# A nanobody against a Weissella DUF2513 protein

The nanobody covered a patch of short helical stretches and adjoining loops on a DUF2513 domain-containing protein from Weissella, possibly a single domain of the full protein. The complexes described here were computer models, and every binding outcome was a prediction drawn from them, not a measurement.

Target sequence: MKLDYNYLRDVMIAIEAAERRVTTRLRIDGLIQSSPTLQKHSLEETYFVLTQLEDAKLADVVTSAAMDADIGQLTFAGNEFLNNIRSDKVWKSVLTKVAKTAGSASLTIVANLAQLEMSKRLGLN

Starting nanobody: QVQLQQSGGGLVQAGGSLRLSCAASGRTSSISQMGWFRQAPGKEREFVGGIYLRFNYTTYADSVRGRFTISRDDAKATVYLQMNSLKPEDTAVYYCATSSSRKSRLFEEDVDIWGQGTQVTVSS

Predicted complex (target, then binder):
């Protein structure tokens, strides 16, 4: 299954926005229930995005067999990444550069491009 | 070529319980989700709960969460709605529904086949 970067951002926003105490962990059904956007996607696609967030260490997620997950908060790196890509202007610029240059890129490269784009727009450098 | 047969329902006092059944027949291999909607007189039909069959993944409307439970019979294409702690506002015609949609939740616009409906009446 190919990673949909826009949906990855939607899942990160849902993890951030889920109403809970900071120490409370969610199951995948609780996360989906909290977000109208996630409800319109398949369970399989949401699970896949969670595995990618887990592997990239962007969220404190432990995925398990049977299409389930134990979901904590975004990590420090996850919060930094989301803050840079929350703006559609920054995000579209990053994704356009990736598509034009290589067609695809790792999440690490995408995160670095997002940081650079945000720095440029803030007049840093 | 999918047919739904609903059963259960009836009259019960507040605080009581009922179990609804929905049996699917015909070409059931195309069904991804089954669930229930309900319609009270003068109101729009609303989602009650659903199950994504492949993973036994259940969803519920906020108004019924904790009181209603969906289960299935793996040997039959049959799903059940166990309704506990019934309230007068649960009074409605309950419709079983099926869908081939792969969304995480069953939406009315994605329903392929509707059951015939069954009346549930909760008296105070």
């Amino acid at each position: 299954m190919k990673l949909d970067y826009n949906y990855l951002r939607d899942v990160m926003i849902a993890i951030e926005a889920a109403e809970r105490r900071v120490t409370t962990r969610l199951r995948i059904d609780g996360l989906i229930q909290s977000s109208p956007t996630l409800q319109k996607h398949s369970l399989e696609e949401t699970y896949f995005v969670l595995t990618q967030l887990e592997d990239a260490k962007l969220a404190d997620v432990v995925t398990s067999a049977a299409m389930d997950a134990d979901i904590g908060q975004l990590t420090f790196a996850g919060n930094e990444f989301l803050n840079n890509i929350r703006s559609d202007k920054v995000w579209k610029s990053v994704l356009t550069k990736v598509a034009k240059t290589a067609g695809s890129a790792s999440l690490t490269i995408v995160a670095n491009l997002a940081q650079l784009e945000m720095s440029k727009r803030l007049g840093l450098n | 070529q999918v047919q739904l047969q609903q059963s259960g329902g009836g009259l019960v006092q507040a605080g009581g319980s009922l179990r609804l059944s929905c049996a699917a027949s015909g070409r059931t291999s195309s069904i991804s989700q089954m669930g229930w909607f309900r319609q009270a007189p003068g109101k729009e039909r609303e989602f009650v709960g659903g199950i994504y069959l492949r993973f036994n993944y259940t969803t519920y409307a906020d108004s019924v969460r904790g009181r209603f439970t969906i289960s299935r019979d793996d040997a039959k294409a049959t799903v059940y709605l166990q309704m506990n702690s019934l309230k007068p506002e649960d009074t409605a015609v309950y419709y079983c529904a099926t869908s081939s949609s792969r969304k995480s939740r069953l939406f009315e616009e994605d329903v392929d086949i509707w059951g015939q409906g069954t009346q549930v009446t909760v008296s105070s």

Residues are numbered sequentially along each chain, with no antibody scheme. Each design was made from the best one so far, called the reference, and all substitutions were in the binder.

At the start, the binder's CDR2 lay over target Asp29, Leu43, Glu44 and Met67. CDR3 ran along target Gln39 to Leu43, while framework residues Tyr60 and Arg65 hydrogen-bonded to target Gln33.

## The arginines facing target Glu44

R102S with K103R made predicted binding weaker. Binder Arg102 had formed a salt bridge with target Glu44, whereas the short serine only grazed Ser42 and Leu43. Binder Arg103 still lay against target Lys40 and added a hydrogen bond to its backbone, which apparently did not make up for the loss.

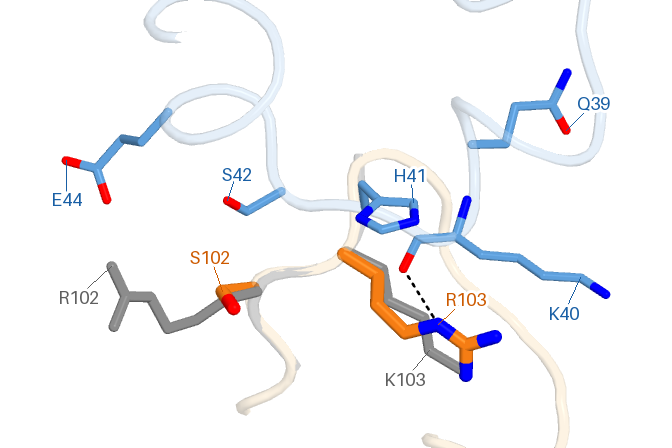
K103R and R102S near target Lys40 and Glu44, with old side chains in gray, new ones in orange and target residues in blue. Dashes in these pictures mark polar contacts in a single prediction; a bond that most other predictions lack is treated as absent in the text.

R54D, Y57M and R102L appeared to impair modeled binding severely. No reliable pose emerged. Both arginines had paired with target Glu44, and binder Tyr57 had rested on target Asp29 and Leu43. Removing both positive charges and putting an aspartate near the glutamate may have turned attraction into repulsion.

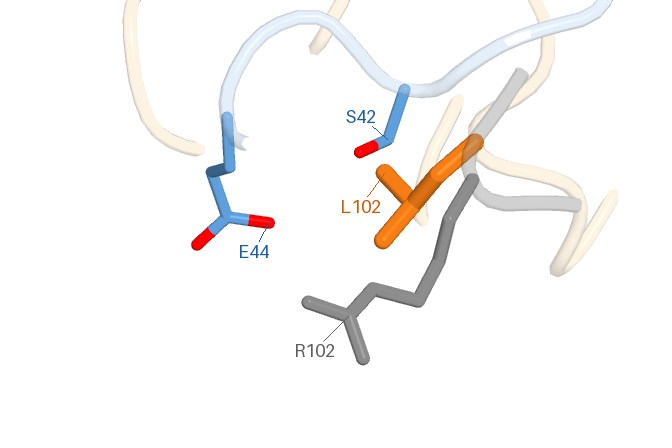
R102L laid onto the reference pose, beside target Ser42 and Glu44.

R102H with S104T sent predicted affinity sharply down. Binder His102 made only glancing contact with target His41 and Ser42, leaving no bridge to Glu44. Binder Ser104 had hydrogen-bonded to the backbone of target Gln39, His41 and Leu43; threonine kept the bonds to Gln39 and His41 but merely packed against Leu43. Either change could have contributed.

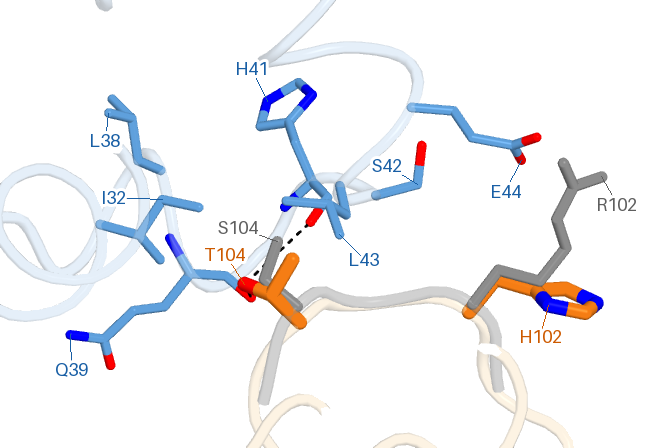
S104T and R102H with target Gln39, His41, Leu43 and Glu44.

## The aromatic residues and the CDR3 contact at position 104

Y52W, F55L and F107Y made predicted binding much weaker. The complex could not be modeled with confidence. Binder Phe55 had covered target Leu43, Glu44 and Met67, Phe107 had lain on target Gln39 and Lys40, and Tyr52 had just brushed Glu44. Though chemically conservative, the substitutions may have altered the fit of both loops at once.

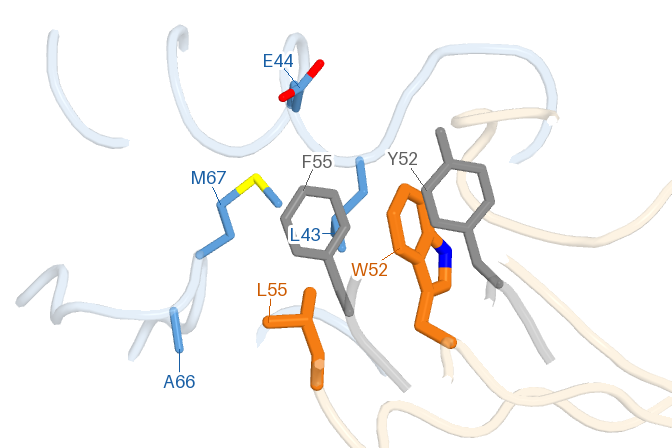
F55L and Y52W near target Leu43, Glu44 and Met67.

Y52F, R102Y and S104F appeared to harm predicted binding greatly. The binder found no dependable placement. Its Ser104 had sat close against target Ile32 and the backbone around His41, where a phenyl ring probably lacked room. The charge at binder position 102 and the hydroxyl at 52 were also gone.

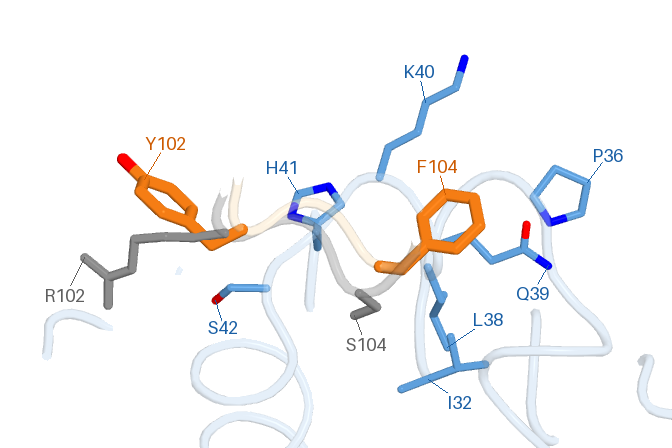
S104F and R102Y overlaid on the reference pose, near target Ile32, Gln39 and His41.

For Y57R, R102Y and S104F, computed affinity fell steeply. Again no pose was trustworthy. This design repeated the two CDR3 substitutions, consistent with that pair being poorly tolerated, and also replaced the ring lying on target Leu43 with a flexible, charged chain.

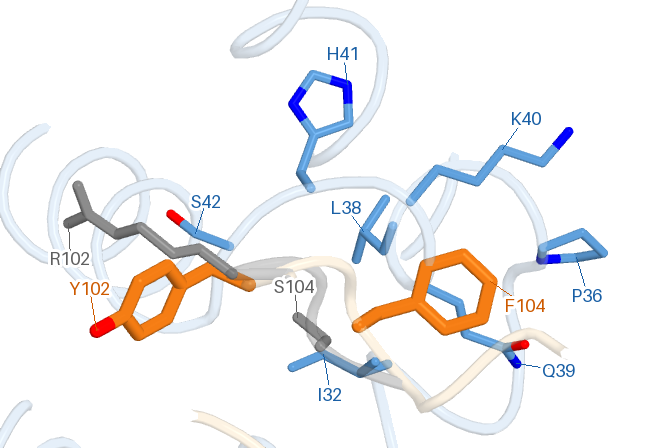
S104F and R102Y placed on the reference pose, with target Ile32, Leu38, Gln39 and His41.

Y57H, K103D and S104G made expected binding far weaker. With the pose uncertain, only the old contacts offered clues. Glycine removed the hydroxyl that could bond to the target backbone, histidine offered target Leu43 a smaller and more polar ring, and aspartate shortened the side chain that had lain along target Lys40.

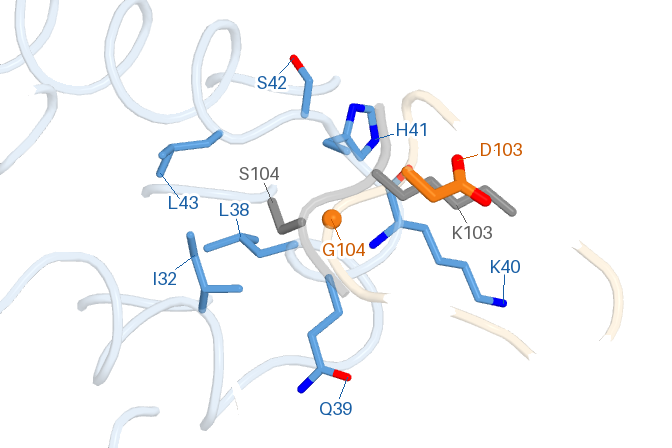
S104G and K103D superimposed on the reference pose, beside target Gln39, Lys40 and His41.

N56S, Y57F and S104V appeared to improve predicted binding. Binder Phe57 kept the tyrosine's contacts with target Asp29 and Leu43 and also reached Ile32. Binder Val104 packed against target Ile32, Gln39 and Leu43, retaining a main-chain hydrogen bond only to His41. Position 56 had no steady contact before or after.

Better nonpolar packing around target Ile32 and Leu43 was a plausible explanation. Binder Arg102 lost its salt bridge here, so that bridge was evidently dispensable in this setting. This design became the reference.

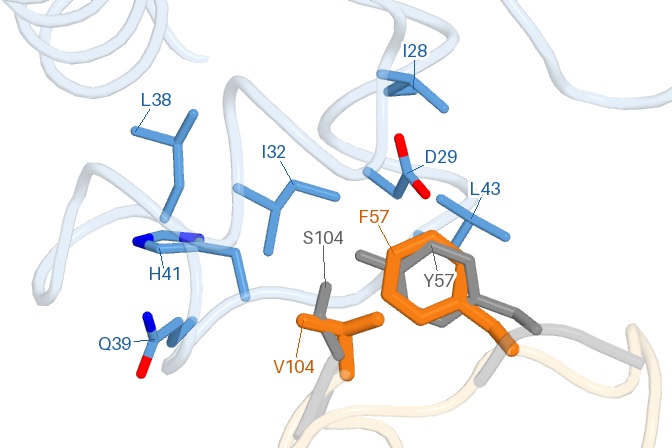
S104V and Y57F against target Asp29, Ile32 and Leu43.

## Polar contacts along target Gln39 to Glu44

R54K, F55H and V104S moved predicted affinity up. Binder Lys54 preserved the salt bridge to target Glu44. His55 still covered target Leu43 and Met67, and could hydrogen-bond to Glu44 as phenylalanine could not. Ser104 restored the bonds to the backbone of target Gln39 and Leu43. These polar contacts may together have produced the gain, and the design became the reference, with Ser56 and Phe57 retained.

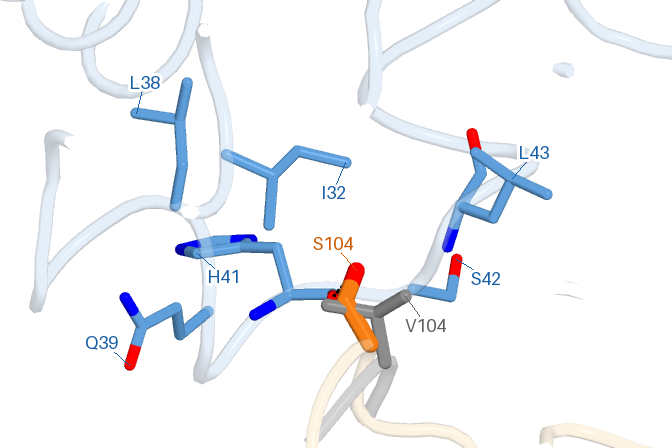
V104S beside target Ile32, Gln39, His41 and Leu43.

K103L, R105Y and F107H made modeled binding much weaker. Binder Leu103 packed against target Lys40 and now His41, but Tyr105 lacked the arginine's main-chain bond to Gln39, and His107 scarcely reached Gln39, where phenylalanine had covered both it and Lys40. The binder shifted, losing the Ser104 main-chain bond to target Gln39 and framework contacts with target Gln33. This stretch of CDR3 therefore seemed to help position the whole nanobody.

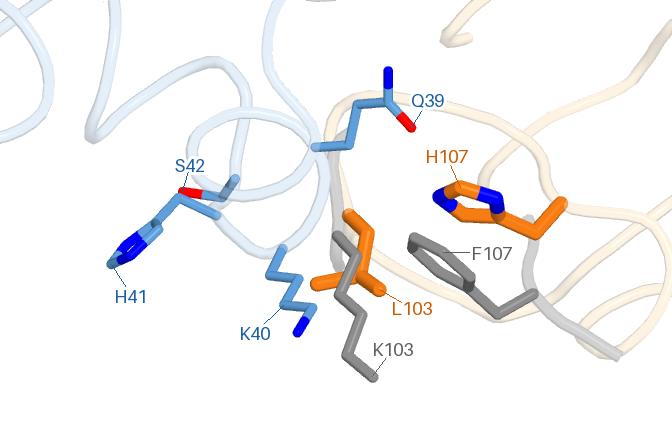
K103L and F107H near target Gln39, Lys40 and His41.

S104G with R105N appeared to impair predicted binding badly. No convincing complex formed. Both original residues had made main-chain bonds to target Gln39 and packed against it. Such bonds remained chemically possible, but a flexible glycine and a shorter neighbor may have held the loop less firmly in place.

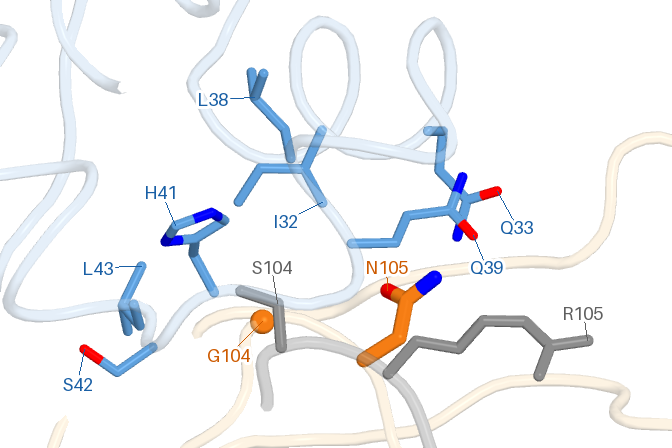
S104G and R105N with target Gln33, Gln39 and His41.

With Y52L, H55Y and S104R, predicted affinity dropped a long way. The placement was unresolved. In the reference, binder Tyr52 and His55 both hydrogen-bonded to target Glu44. Leucine could not do so, tyrosine changed the reach at position 55, and arginine was probably too long for the space at 104.

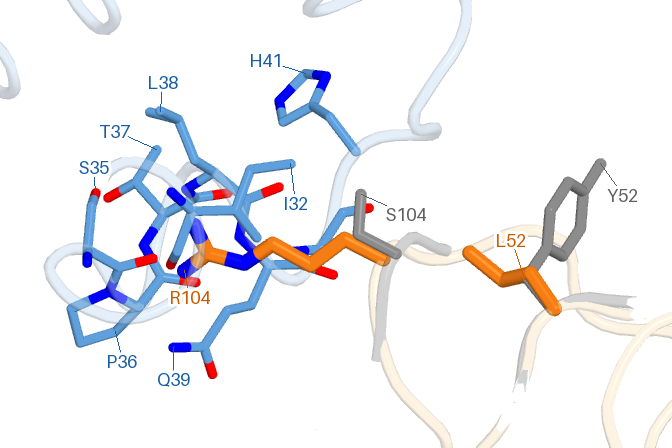
S104R and Y52L laid onto the reference pose, near target Ile32, Leu38, Gln39 and His41.

R102S, S104P and F107V made computed binding far weaker. The model gave no reliable arrangement. Binder Arg102 had by now been only marginally in contact, making the other substitutions likelier causes. Proline lacked the backbone NH that main-chain pairing with the target may need, and valine offered less surface to target Gln39 and Lys40.

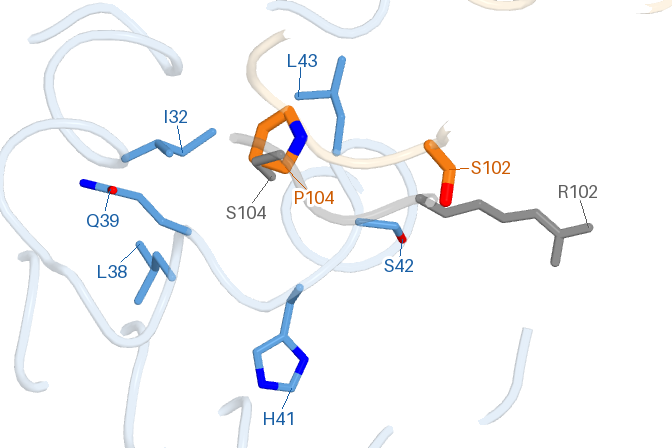
S104P and R102S beside target Gln39, His41 and Leu43.

H55T, R102K and F107S appeared to reduce expected binding considerably. The pose was again in doubt. Lysine conserved the charge at binder position 102, but small polar groups replaced the ring over target Leu43 and Met67 and the ring over Gln39 and Lys40, probably sacrificing packing in both loops.

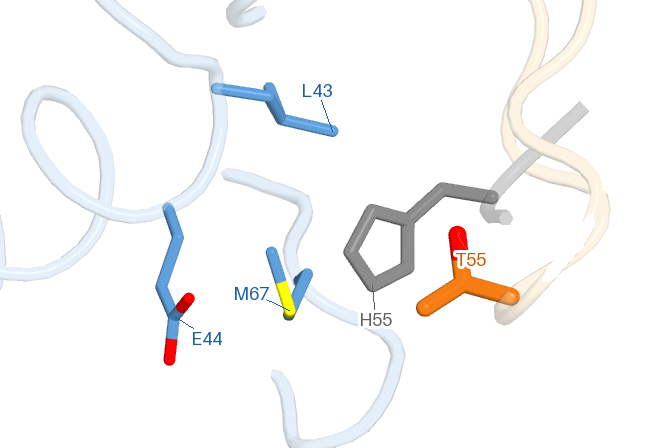
H55T near target Leu43, Glu44 and Met67.

## Binder positions 52 and 104

Y52D with S104G pushed predicted affinity well down. Binder Asp52 made no steady contact, and the hydrogen bonds from positions 52 and 55 to target Glu44 both disappeared. Gly104 kept its main-chain bonds to target Gln39 and His41, but lost serine's side-chain bonds and its packing. Backbone pairing alone seemed insufficient to offset these losses.

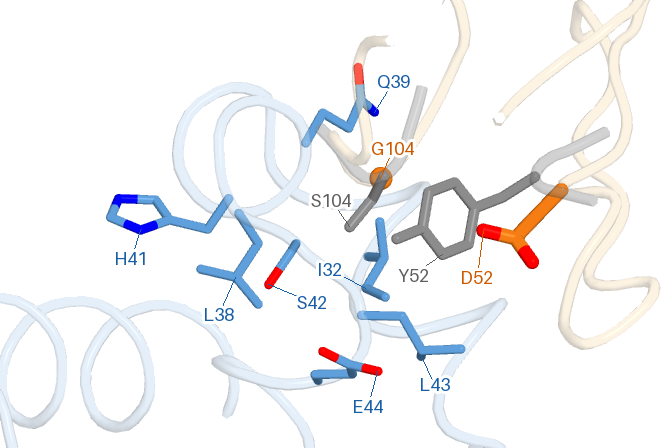
S104G and Y52D with target Gln39, His41, Leu43 and Glu44.

Y52F, F57R and S104V made predicted binding much weaker. No pose could be trusted. Binder position 52 lost the hydroxyl available to target Glu44, and a charged chain replaced Phe57 over target Ile32 and Leu43. Valine had been part of an earlier gain alongside Phe57, so the arginine was a plausible culprit, though it was not tested alone.

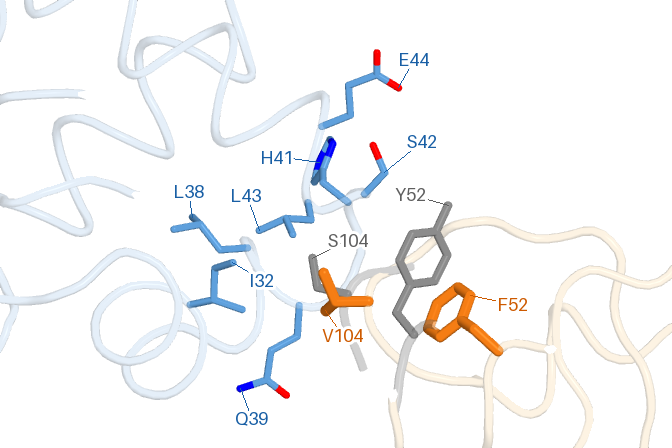
S104V and Y52F near target Ile32, Leu43 and Glu44.

Y52E with S104N appeared to improve modeled binding. Binder Asn104 kept serine's hydrogen bonds and packing, while its longer amide side chain added bonds to target Thr46 and the Leu38 backbone, plus contact with Ser42. Glu52 gave up the tyrosine's bond to target Glu44 and made no steady contact, and His55 now packed against Glu44 instead of bonding to it.

The Y52D design had lost the same Glu44 bonds and fared poorly with glycine at 104. That contrast pointed to asparagine as the likely source of the gain, without isolating it. Both substitutions were kept.

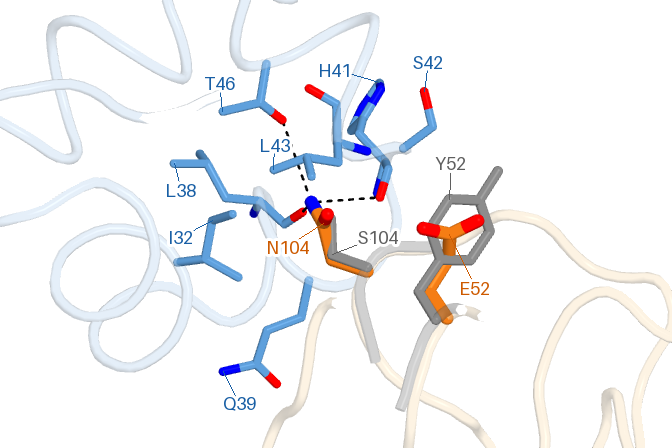
S104N and Y52E with target Leu38, His41, Leu43 and Thr46.

## What the target favored

The last design was the best overall, with a confidently modeled interface and far stronger predicted binding than the start. It carried Y52E, R54K, F55H, N56S, Y57F and S104N.

Final nanobody: QVQLQQSGGGLVQAGGSLRLSCAASGRTSSISQMGWFRQAPGKEREFVGGIELKHSFTTYADSVRGRFTISRDDAKATVYLQMNSLKPEDTAVYYCATSSSRKNRLFEEDVDIWGQGTQVTVSS

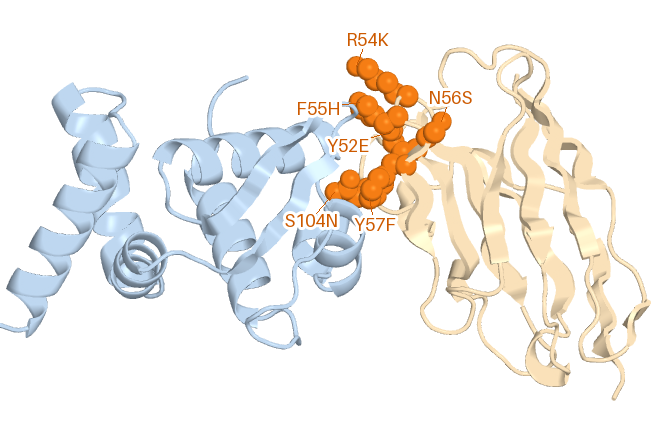
The final complex, with the target in pale blue, the binder in pale orange and side chains differing from the start as orange spheres.

Because substitutions always came in groups, these preferences were inferred. The predictions favored a compact side chain at binder position 104, ideally an asparagine able to bond to the backbone between target Leu38 and Leu43 and to Thr46. Around it, they favored keeping Lys103 against target Lys40, Arg105 along Gln39 and Phe107 over both.

In CDR2, they favored a positive charge at 54 for target Glu44, a histidine or phenylalanine ring at 55 over Leu43, and phenylalanine at 57 against Ile32 and Leu43. Framework Tyr60, Asp62 and Arg65 completed the interface at target Gln33. Binder positions 52, 56 and 102 needed no firm contact in the final model.

The predictions disfavored designs with glycine, proline or a bulky residue at 104, a negative charge at 54, arginine at 57, or a smaller side chain in place of Phe107.